Redesigning a minibinder against a DUF4232 domain protein

The target was a DUF4232 domain-containing protein from Streptomycetaceae, possibly just one domain of it: MAACTQKELAVSAVKERDLRHLALTVQNASDKKCNLYGYPIVKLGADAQFTTPVIKDSNGTPGEPVTLDPGREAYAALLVSSGNTGEHEARSITLTLQGSKADSTVGKPIDVPMPADALYADNDQRVTYWTTASGFALRFIMSK

The starting design was a minibinder of 73 residues: QLEFFKALMEAISSSFPDDLEIINANIYDDDNAFFVVREKETGRRVAFIRFYKKDGKYRIKFLLSDREREKLQ

Folding the sequences together gives this model.
């Protein structure tokens, strides 16, 4: 089964409780099933030195891809900051899709439409694995 | 190319309720572009609109969010 690619995915970022708590939403815009692997590789800001670390415990189905039927959605929760200190301004969200092989990627980075003019990120930023259950993903970021 | 998609989006958006807006999401090339339809007040996504070319013809596909799709059921 083919990996989902940027040309076949519609991508958005949705504010949940506030701009520190986002849901990254992808929707399969093609007529074929496709697989999402791992977690989204996220950079907050064009000058980011690191990609957003993953919350390993958020992987509800280790070793399994998320398979999207045509028109269906998947989600990853994104914590932009813990709110503690050391925030920096980010005017972009870029998202890179992982491939089926370890450390592989599929396609070019995706510029995700911003939910606001800027986000304020810190070193406590975290992202979850892909899931079809948005409530499950969001629980990993809502304690902070 | 890009101006064609923008003009088409402007024409379509005039038919939308005032509480919705369309923004550019991703324009990958002349043959594939996505736009987001969202609520102005909340920023919640209602739908994507995809413009793409297949078999020499441009096509438009509306992709309702799961939340909006459930409202139709």
């Amino acid at each position: 089964m083919a990996a989902c690619t940027q040309k076949e995915l519609a991508v958005s970022a949705v504010k949940e409780r506030d701009l520190r708590h986002l849901a990254l939403t992808v929707q399969n815009a093609s007529d074929k099933k496709c697989n999402l692997y791992g977690y989204p590789i996220v950079k907050l800001g064009a000058d980011a030195q690191f990609t957003t670390p993953v919350i390993k415990d958020s992987n509800g189905t280790p070793g399994e891809p998320v398979t999207l039927d045509p028109g269906r959605e998947a989600y990853a929760a994104l914590l932009v900051s813990s709110g503690n200190t050391g925030e920096h301004e980010a005017r972009s969200i870029t998202l890179t899709l992982q491939g089926s092989k370890a450390d592989s990627t599929v396609g070019k980075p995706i510029d995700v439409p911003m939910p606001a003019d800027a986000l304020y990120a810190d070193n406590d930023q975290r992202v979850t694995y892909w899931t079809t259950a948005s409530g499950f993903a969001l629980r990993f970021i809502m304690s902070k | 190319q890009l101006e064609f998609f923008k003009a088409l989006m402007e024409a379509i958006s005039s038919s939308f309720p005032d509480d919705l807006e369309i923004i550019n999401a991703n324009i990958y090339d002349d043959d594939n572009a996505f736009f987001v339809v969202r609520e102005k007040e909340t920023g919640r996504r209602v739908a994507f609109i995809r413009f793409y070319k297949k078999d020499g013809k441009y096509r438009i596909k509306f992709l309702l969010s799961d939340r909006e799709r459930e409202k139709l059921q």

The binder laid its four-stranded sheet against the target. At one end, its Tyr28, Asp29 and Asn32 gathered around target Gln6 and Lys7. In the middle, its Phe34 and Phe48 rested on the target strand from Leu9 to Ser12, and at the other end its Arg45 and Asp66 met target Glu73. All structures and outcomes here were computed, so experiments might tell a different story. Each trial altered the baseline, meaning the best design up to that point.

The first trial made K6L, V36T and F48A. Binder Lys6 and Val36 had no lasting target contacts, while Phe48, in the third strand, lay against target Ala10, Val11 and Ser12. The predicted result was a large gain in binding, and this became the baseline. Thr36 hydrogen-bonded to target Ser12, Ala48 only grazed the surface, and Leu6 made no contact. Other binder residues gained packing, so removing the bulky ring may have let the sheet settle closer, though no substitution was tested alone.

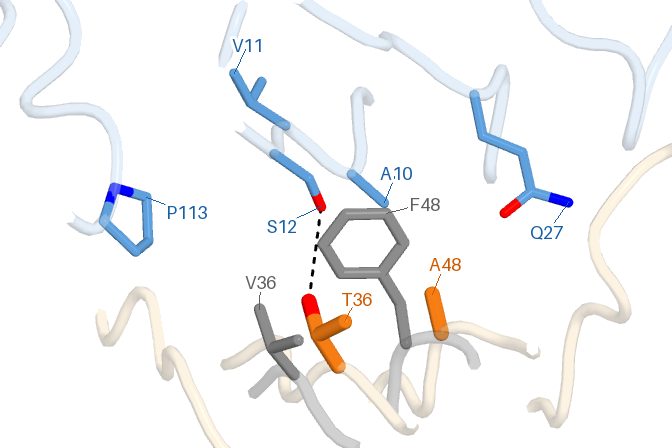
F48A and V36T near target Ala10, Val11, Ser12 and Gln27, with old side chains gray, new ones orange and target residues blue. These views use one predicted model apiece and draw its polar contacts as dashes; the description keeps to bonds found in a majority of the models.

Next came L20Y, L63Y and D66E. Binder Leu20 had no steady contact, Leu63 packed on target Ala29, and Asp66 held target Arg72 by a salt bridge and Glu73 by backbone hydrogen bonds. Predicted recognition of the target was poorer, and the baseline stayed. Tyr63 added a hydrogen bond to the target's Ala29 backbone, but Glu66 lost the salt bridge. The longer acid may have fitted less comfortably beside the target's own negative charge.

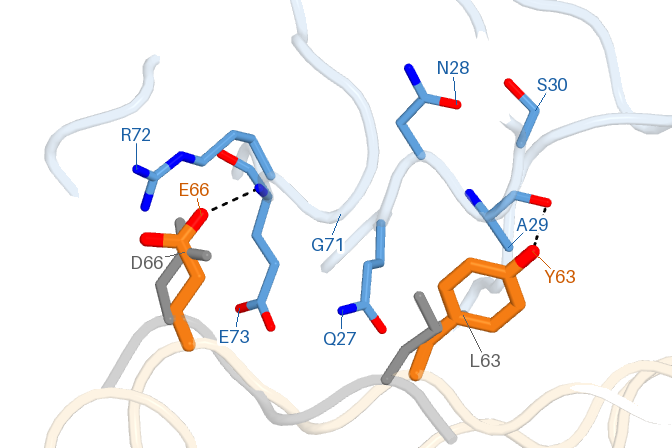
D66E and L63Y near target Ala29, Arg72 and Glu73.

The third trial combined Y28Q, R50K and D66E. Binder Tyr28 packed on target Gln6 and Lys7 and bonded to the Gln6 backbone, Arg50 bonded to the backbones of target Lys7 and Ala29, and Asp66 sat as before. The variant showed poorer modelled binding and was dropped. Glu66 kept its salt bridge this time, so that bridge could not explain both setbacks. Gln28 retained only packing on target Gln6, and Lys50 only the Lys7 bond, suggesting a looser hold on this end.

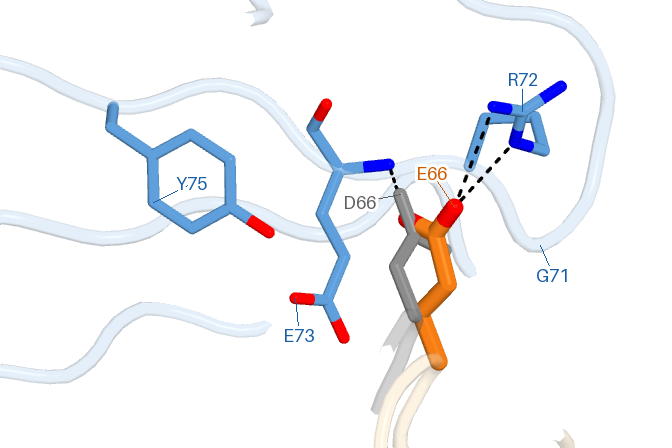
D66E beside target Gly71, Arg72, Glu73 and Tyr75.

N24Y, A25S and F34V followed. Binder Asn24 packed on target Pro113, Ala25 brushed it, and Phe34, in the second strand, spanned target Lys7 through Ala10 plus Ala29. On this prediction, binding would be much weaker, so none was kept. Ser25 found the backbone of target Val11, but Val34 packed only on Ala10. Valine probably could not cover the patch that the flat ring had buried.

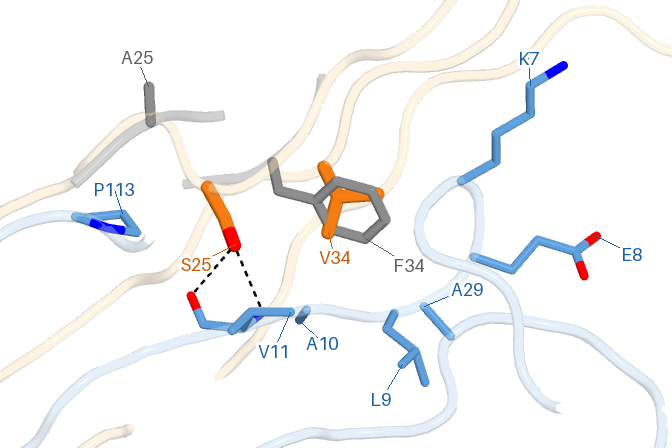
F34V and A25S among target Lys7 to Val11, Ala29 and Pro113.

The fifth trial tested K54L, L63I and D66Y. Binder Lys54 formed a salt bridge with target Asp31, Leu63 lay on target Ala29, and Asp66 paired with target Arg72. The binding call was a predicted loss, leaving the baseline in place. Ile63 and Tyr66 preserved the packing, but both salt bridges disappeared. Removing charges that complemented the target was a plausible cost.

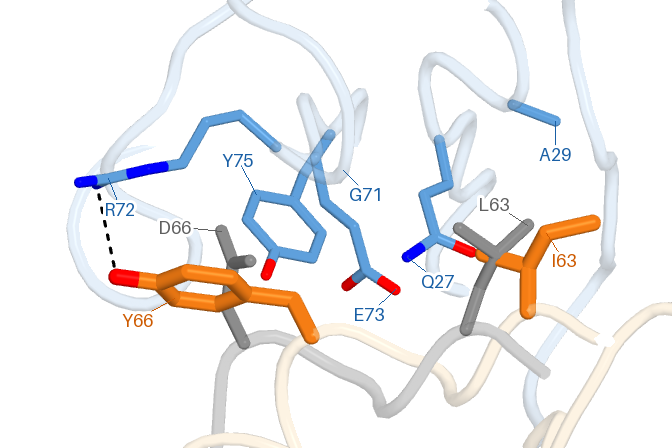
D66Y and L63I near target Ala29, Arg72 and Glu73.

Then came N24L, N32L and R50K. Binder Asn24 rested on target Pro113, Asn32 bonded to the target's Lys7 backbone, and Arg50 to its Lys7 and Ala29 backbones. Recognition was predicted to be better, and all three were carried forward. Leu24 lost contact, Lys50 kept the Ala29 bond, and Leu32 packed on target Lys7. A lysine's long hydrocarbon stem suits leucine, which may explain the gain. R50K had also appeared in a losing variant, so its own effect remained unclear.

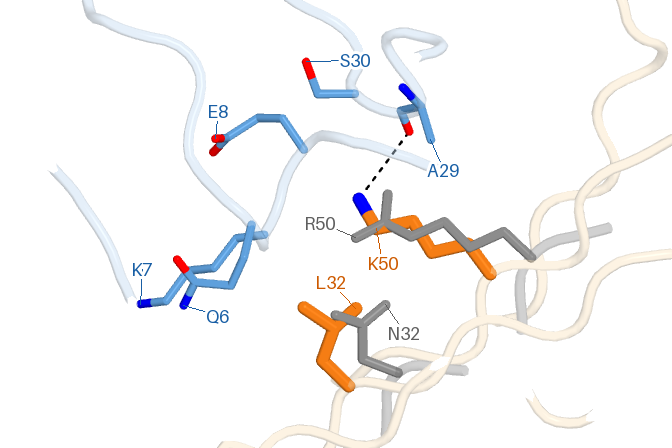
R50K and N32L near target Lys7 and Ala29.

The seventh trial made R44Q, L64I and R69Q. Binder Arg44 packed on target Val14, Leu64 bonded through its backbone to target Gln27, and Arg69 skimmed target Gln27 and Gly71. The variant showed essentially unchanged predicted binding and was not adopted. Ile64 kept the bond, which needs no particular side chain, while the glutamines made little or no contact. Both arginines seemed dispensable.

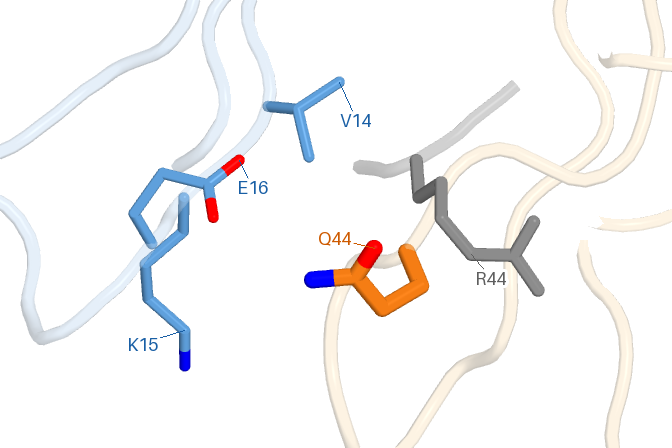
R44Q beside target Val14, Lys15 and Glu16.

A25V, R44Y and K50E came next. Binder Ala25 lay just within reach of target Asp111 and Pro113, Arg44 touched target Val14, and Lys50 bonded to the target's Ala29 backbone. The prediction made binding far weaker, and the baseline stood. Val25 packed on target Pro113, Tyr44 lost contact, and Glu50 lost the hydrogen bond. A carboxylate cannot donate to a backbone carbonyl as lysine can, though crowding at position 25 may also have mattered.

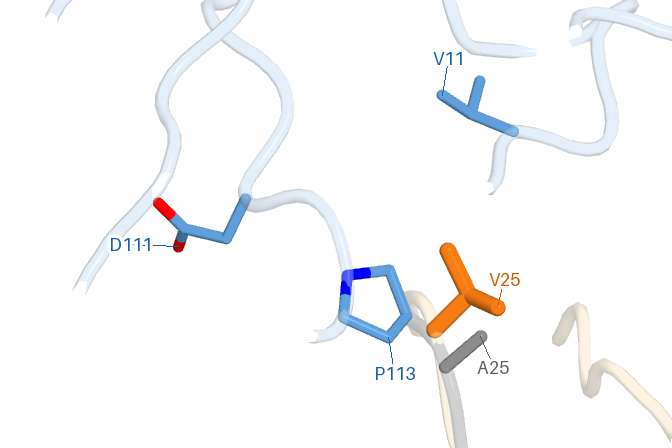
A25V near target Val11, Asp111 and Pro113.

The ninth trial tried A25M, L63D and L64Y. Binder Ala25 again had only glancing contacts, Leu63 packed on target Gln27 and Ala29, and Leu64 made its backbone bond to Gln27. The computed call was a large loss, and the variant was discarded. Met25 reached target Ser12 and Pro113, and Tyr64 kept the bond. Asp63 shifted to target Gly71, while binder Lys61 let go of target Ala29 and Asp31. A charge was probably ill suited to covering alanine's methyl group.

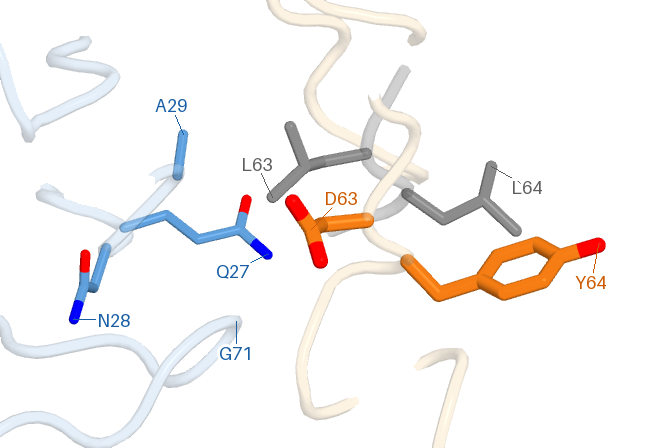
L63D and L64Y near target Gln27, Ala29 and Gly71.

F5W, I23R and L64P followed. Binder Phe5, in the first helix, had no steady contact, Ile23 packed on target Pro113, and Leu64 bonded to target Gln27. Modelled recognition improved, making this the new baseline. Neither Trp5 nor Arg23 held the target, and Pro64 kept the backbone bond. Elsewhere, binder Tyr28 and Asp29 regained contact with target Lys7. Proline might have stiffened the fourth strand's end, but the contacts gave no clear explanation.

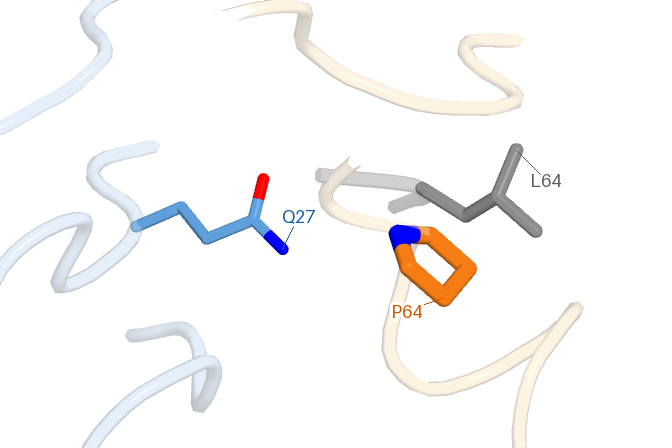
L64P beside target Gln27.

The eleventh trial made A25G, P64L and S65T. Binder Ala25 grazed target Pro113, Pro64 bonded to target Gln27, and Ser65 lightly met target Gln27 and Glu73. The variant showed far poorer predicted binding and was set aside. Leu64 kept the bond and Thr65 packed on target Glu73, but binder Asn26 moved from target Asp111 to Leu9 and Val11. Flexible glycine may have unsettled the first strand.

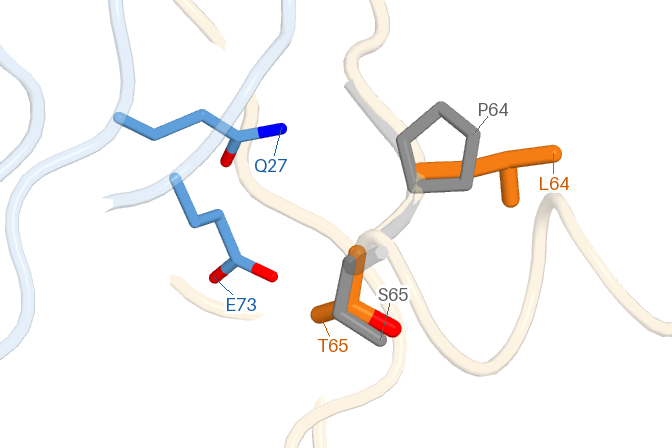
P64L and S65T beside target Gln27 and Glu73.

Next were Y28V, L63F and P64L. Binder Tyr28 packed on target Gln6 and Lys7, Leu63 covered target Ala29, and the backbones at 63 and 64 bonded to target Gln27. On this prediction, binding would be about the same, so the baseline remained. Val28 kept Tyr28's partners, and Phe63 extended to target Ser30, suggesting that other nonpolar groups could serve. Binder Asn26 shifted as in the previous trial, so that movement alone was unlikely to explain the earlier loss.

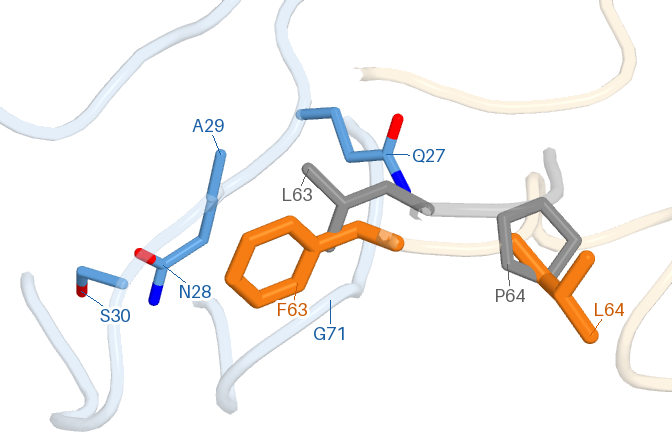
L63F and P64L along target Gln27 to Ser30.

The thirteenth trial paired S14K with L63F and P64L. Binder Ser14 had no steady contact, while Leu63 and Pro64 sat at target Ala29 and Gln27. The predicted call was little change, and nothing was adopted. Lys14 made no contact, Phe63 covered target Ala29, and the backbone bonds survived. Proline at 64 therefore looked optional, pointing toward A25G or S65T as the trouble in the eleventh trial.

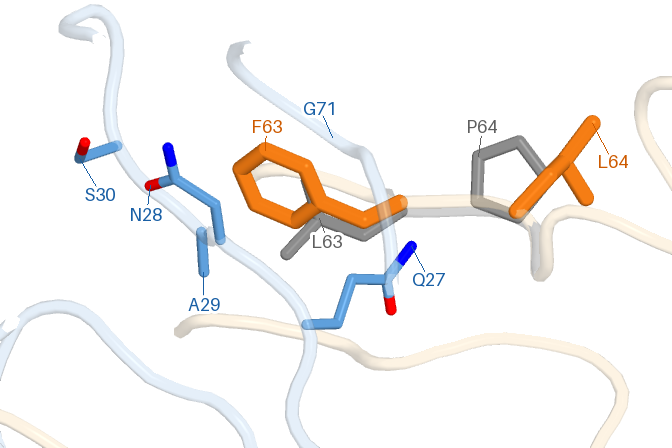
L63F and P64L near target Gln27, Ala29 and Gly71.

Y28H, L32G and F34Q came next. All three original binder residues packed on target Lys7, with Tyr28 also reaching Gln6, and Phe34 reaching Leu9, Ala10 and Ala29. Predicted recognition was far poorer, and the baseline held. The variant had no reliable binding arrangement, so new contacts could not be read. Stripping so much nonpolar surface from one patch was the likely cause.

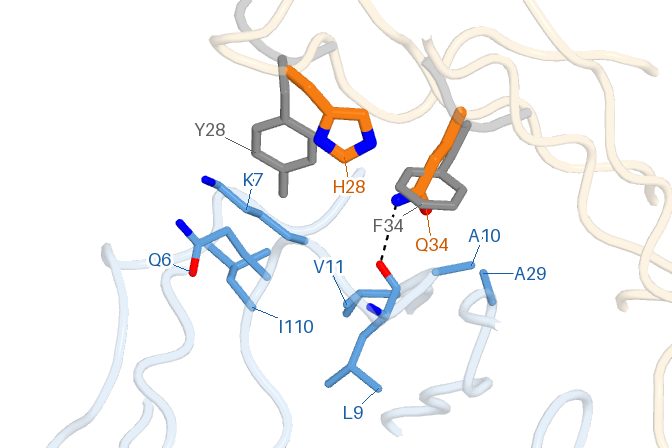
F34Q and Y28H, with target Gln6, Lys7, Leu9, Ala10 and Ala29.

The fifteenth trial tested Y28F, L32F and K61R. Binder Tyr28 and Leu32 flanked target Lys7, and Lys61 formed a salt bridge with target Asp31. The variant showed much poorer computed binding and was rejected. Phe32 still touched target Lys7, but Phe28 did not, and binder Asp29 lost its salt bridge there. Arg61 traded its own bridge for bonds to the target's Ala29 and Ser30 backbones. The larger residues may have disturbed the fit, although such conservative changes left the size of the loss hard to explain.

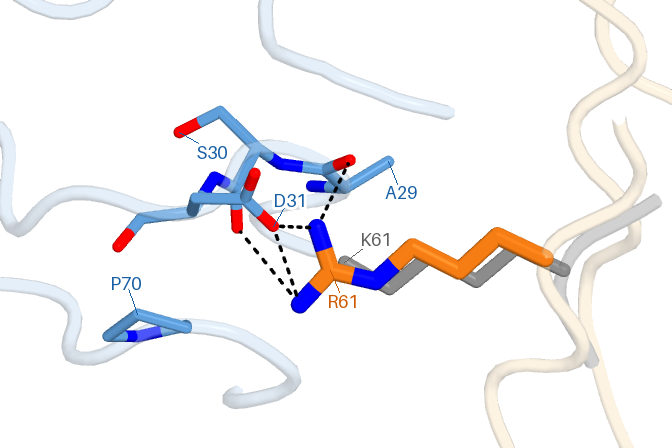
K61R near target Ala29, Ser30 and Asp31.

A25I, F34I and R38D followed. Binder Ala25 brushed target Pro113, Phe34 covered its patch around target Ala10, and Arg38 had no steady contact. The prediction was for far weaker binding, so these were dropped. Ile25 packed on target Ala10 and Asp38 bonded to target Ser12, but Ile34 hardly reached the surface. As with valine, a branched side chain seemed a poor stand-in for the ring.

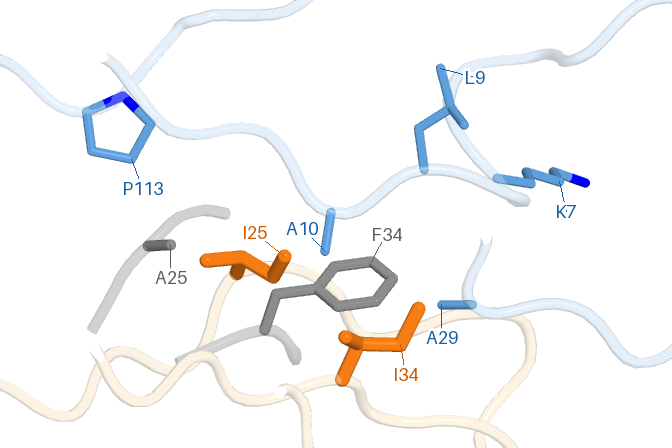
F34I and A25I near target Lys7, Leu9, Ala10, Ala29 and Pro113.

The seventeenth trial made N26R, Y28Q and R38H. Binder Asn26 bonded to the target's Asp111 backbone, Tyr28 packed on target Gln6 and Lys7, and Arg38 had no lasting partner. The call was a predicted loss, and the baseline stayed. Arg26 bonded instead to the target's Gln6 and Leu9 backbones and packed on Ile110. Gln28 again missed target Lys7, and binder Asp29 lost its salt bridge, so a weaker hold on that lysine probably contributed.

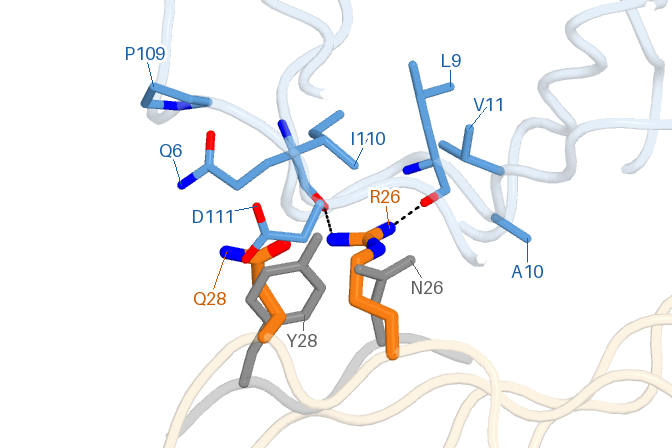
N26R and Y28Q near target Gln6, Leu9, Ile110 and Asp111.

The best design was the tenth trial's, carrying F5W, K6L, I23R, N24L, N32L, V36T, F48A, R50K and L64P. It was predicted to bind far better than the start, with a confidently modelled interface: QLEFWLALMEAISSSFPDDLEIRLANIYDDDLAFFTVREKETGRRVAAIKFYKKDGKYRIKFLPSDREREKLQ

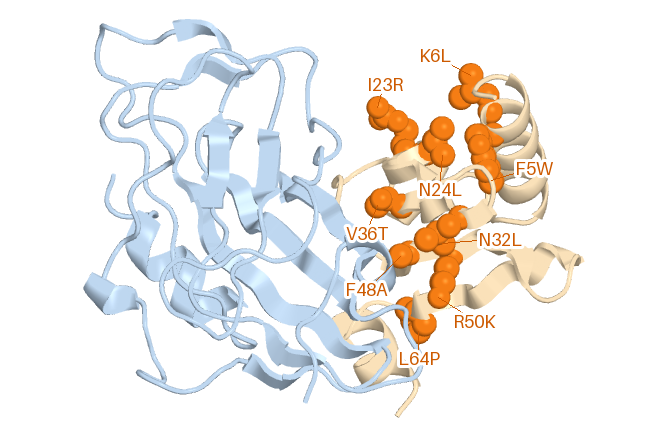
The final complex, with the target pale blue, the binder pale orange and side chains that differ from the start as orange spheres.

The predictions favored a binder that covered target Lys7, Leu9, Ala10 and Ala29 with Phe34, and surrounded Lys7 with Tyr28, Leu32 and the acidic Asp29. They favored a hydrogen-bond donor at binder position 50 and leucine or phenylalanine at 63, both facing target Ala29, and a small residue at 48. Around this center, binder Asn26 bonded to target Asp111, Arg45 to target Ser12, Gln27 and Glu73, Lys61 to target Asp31, and Asp66 to target Arg72 and Glu73. Binder position 64 worked through its backbone and accepted proline, leucine or isoleucine.

The predictions disfavored replacing the binder's Phe34 or Asp66, putting glutamine at 28, or placing acids at 50 or 63. Every variant that replaced binder Ala25 also fared far worse, despite how little that residue touched. Because substitutions always came in groups, these repeated patterns are firmer guides than any single trial.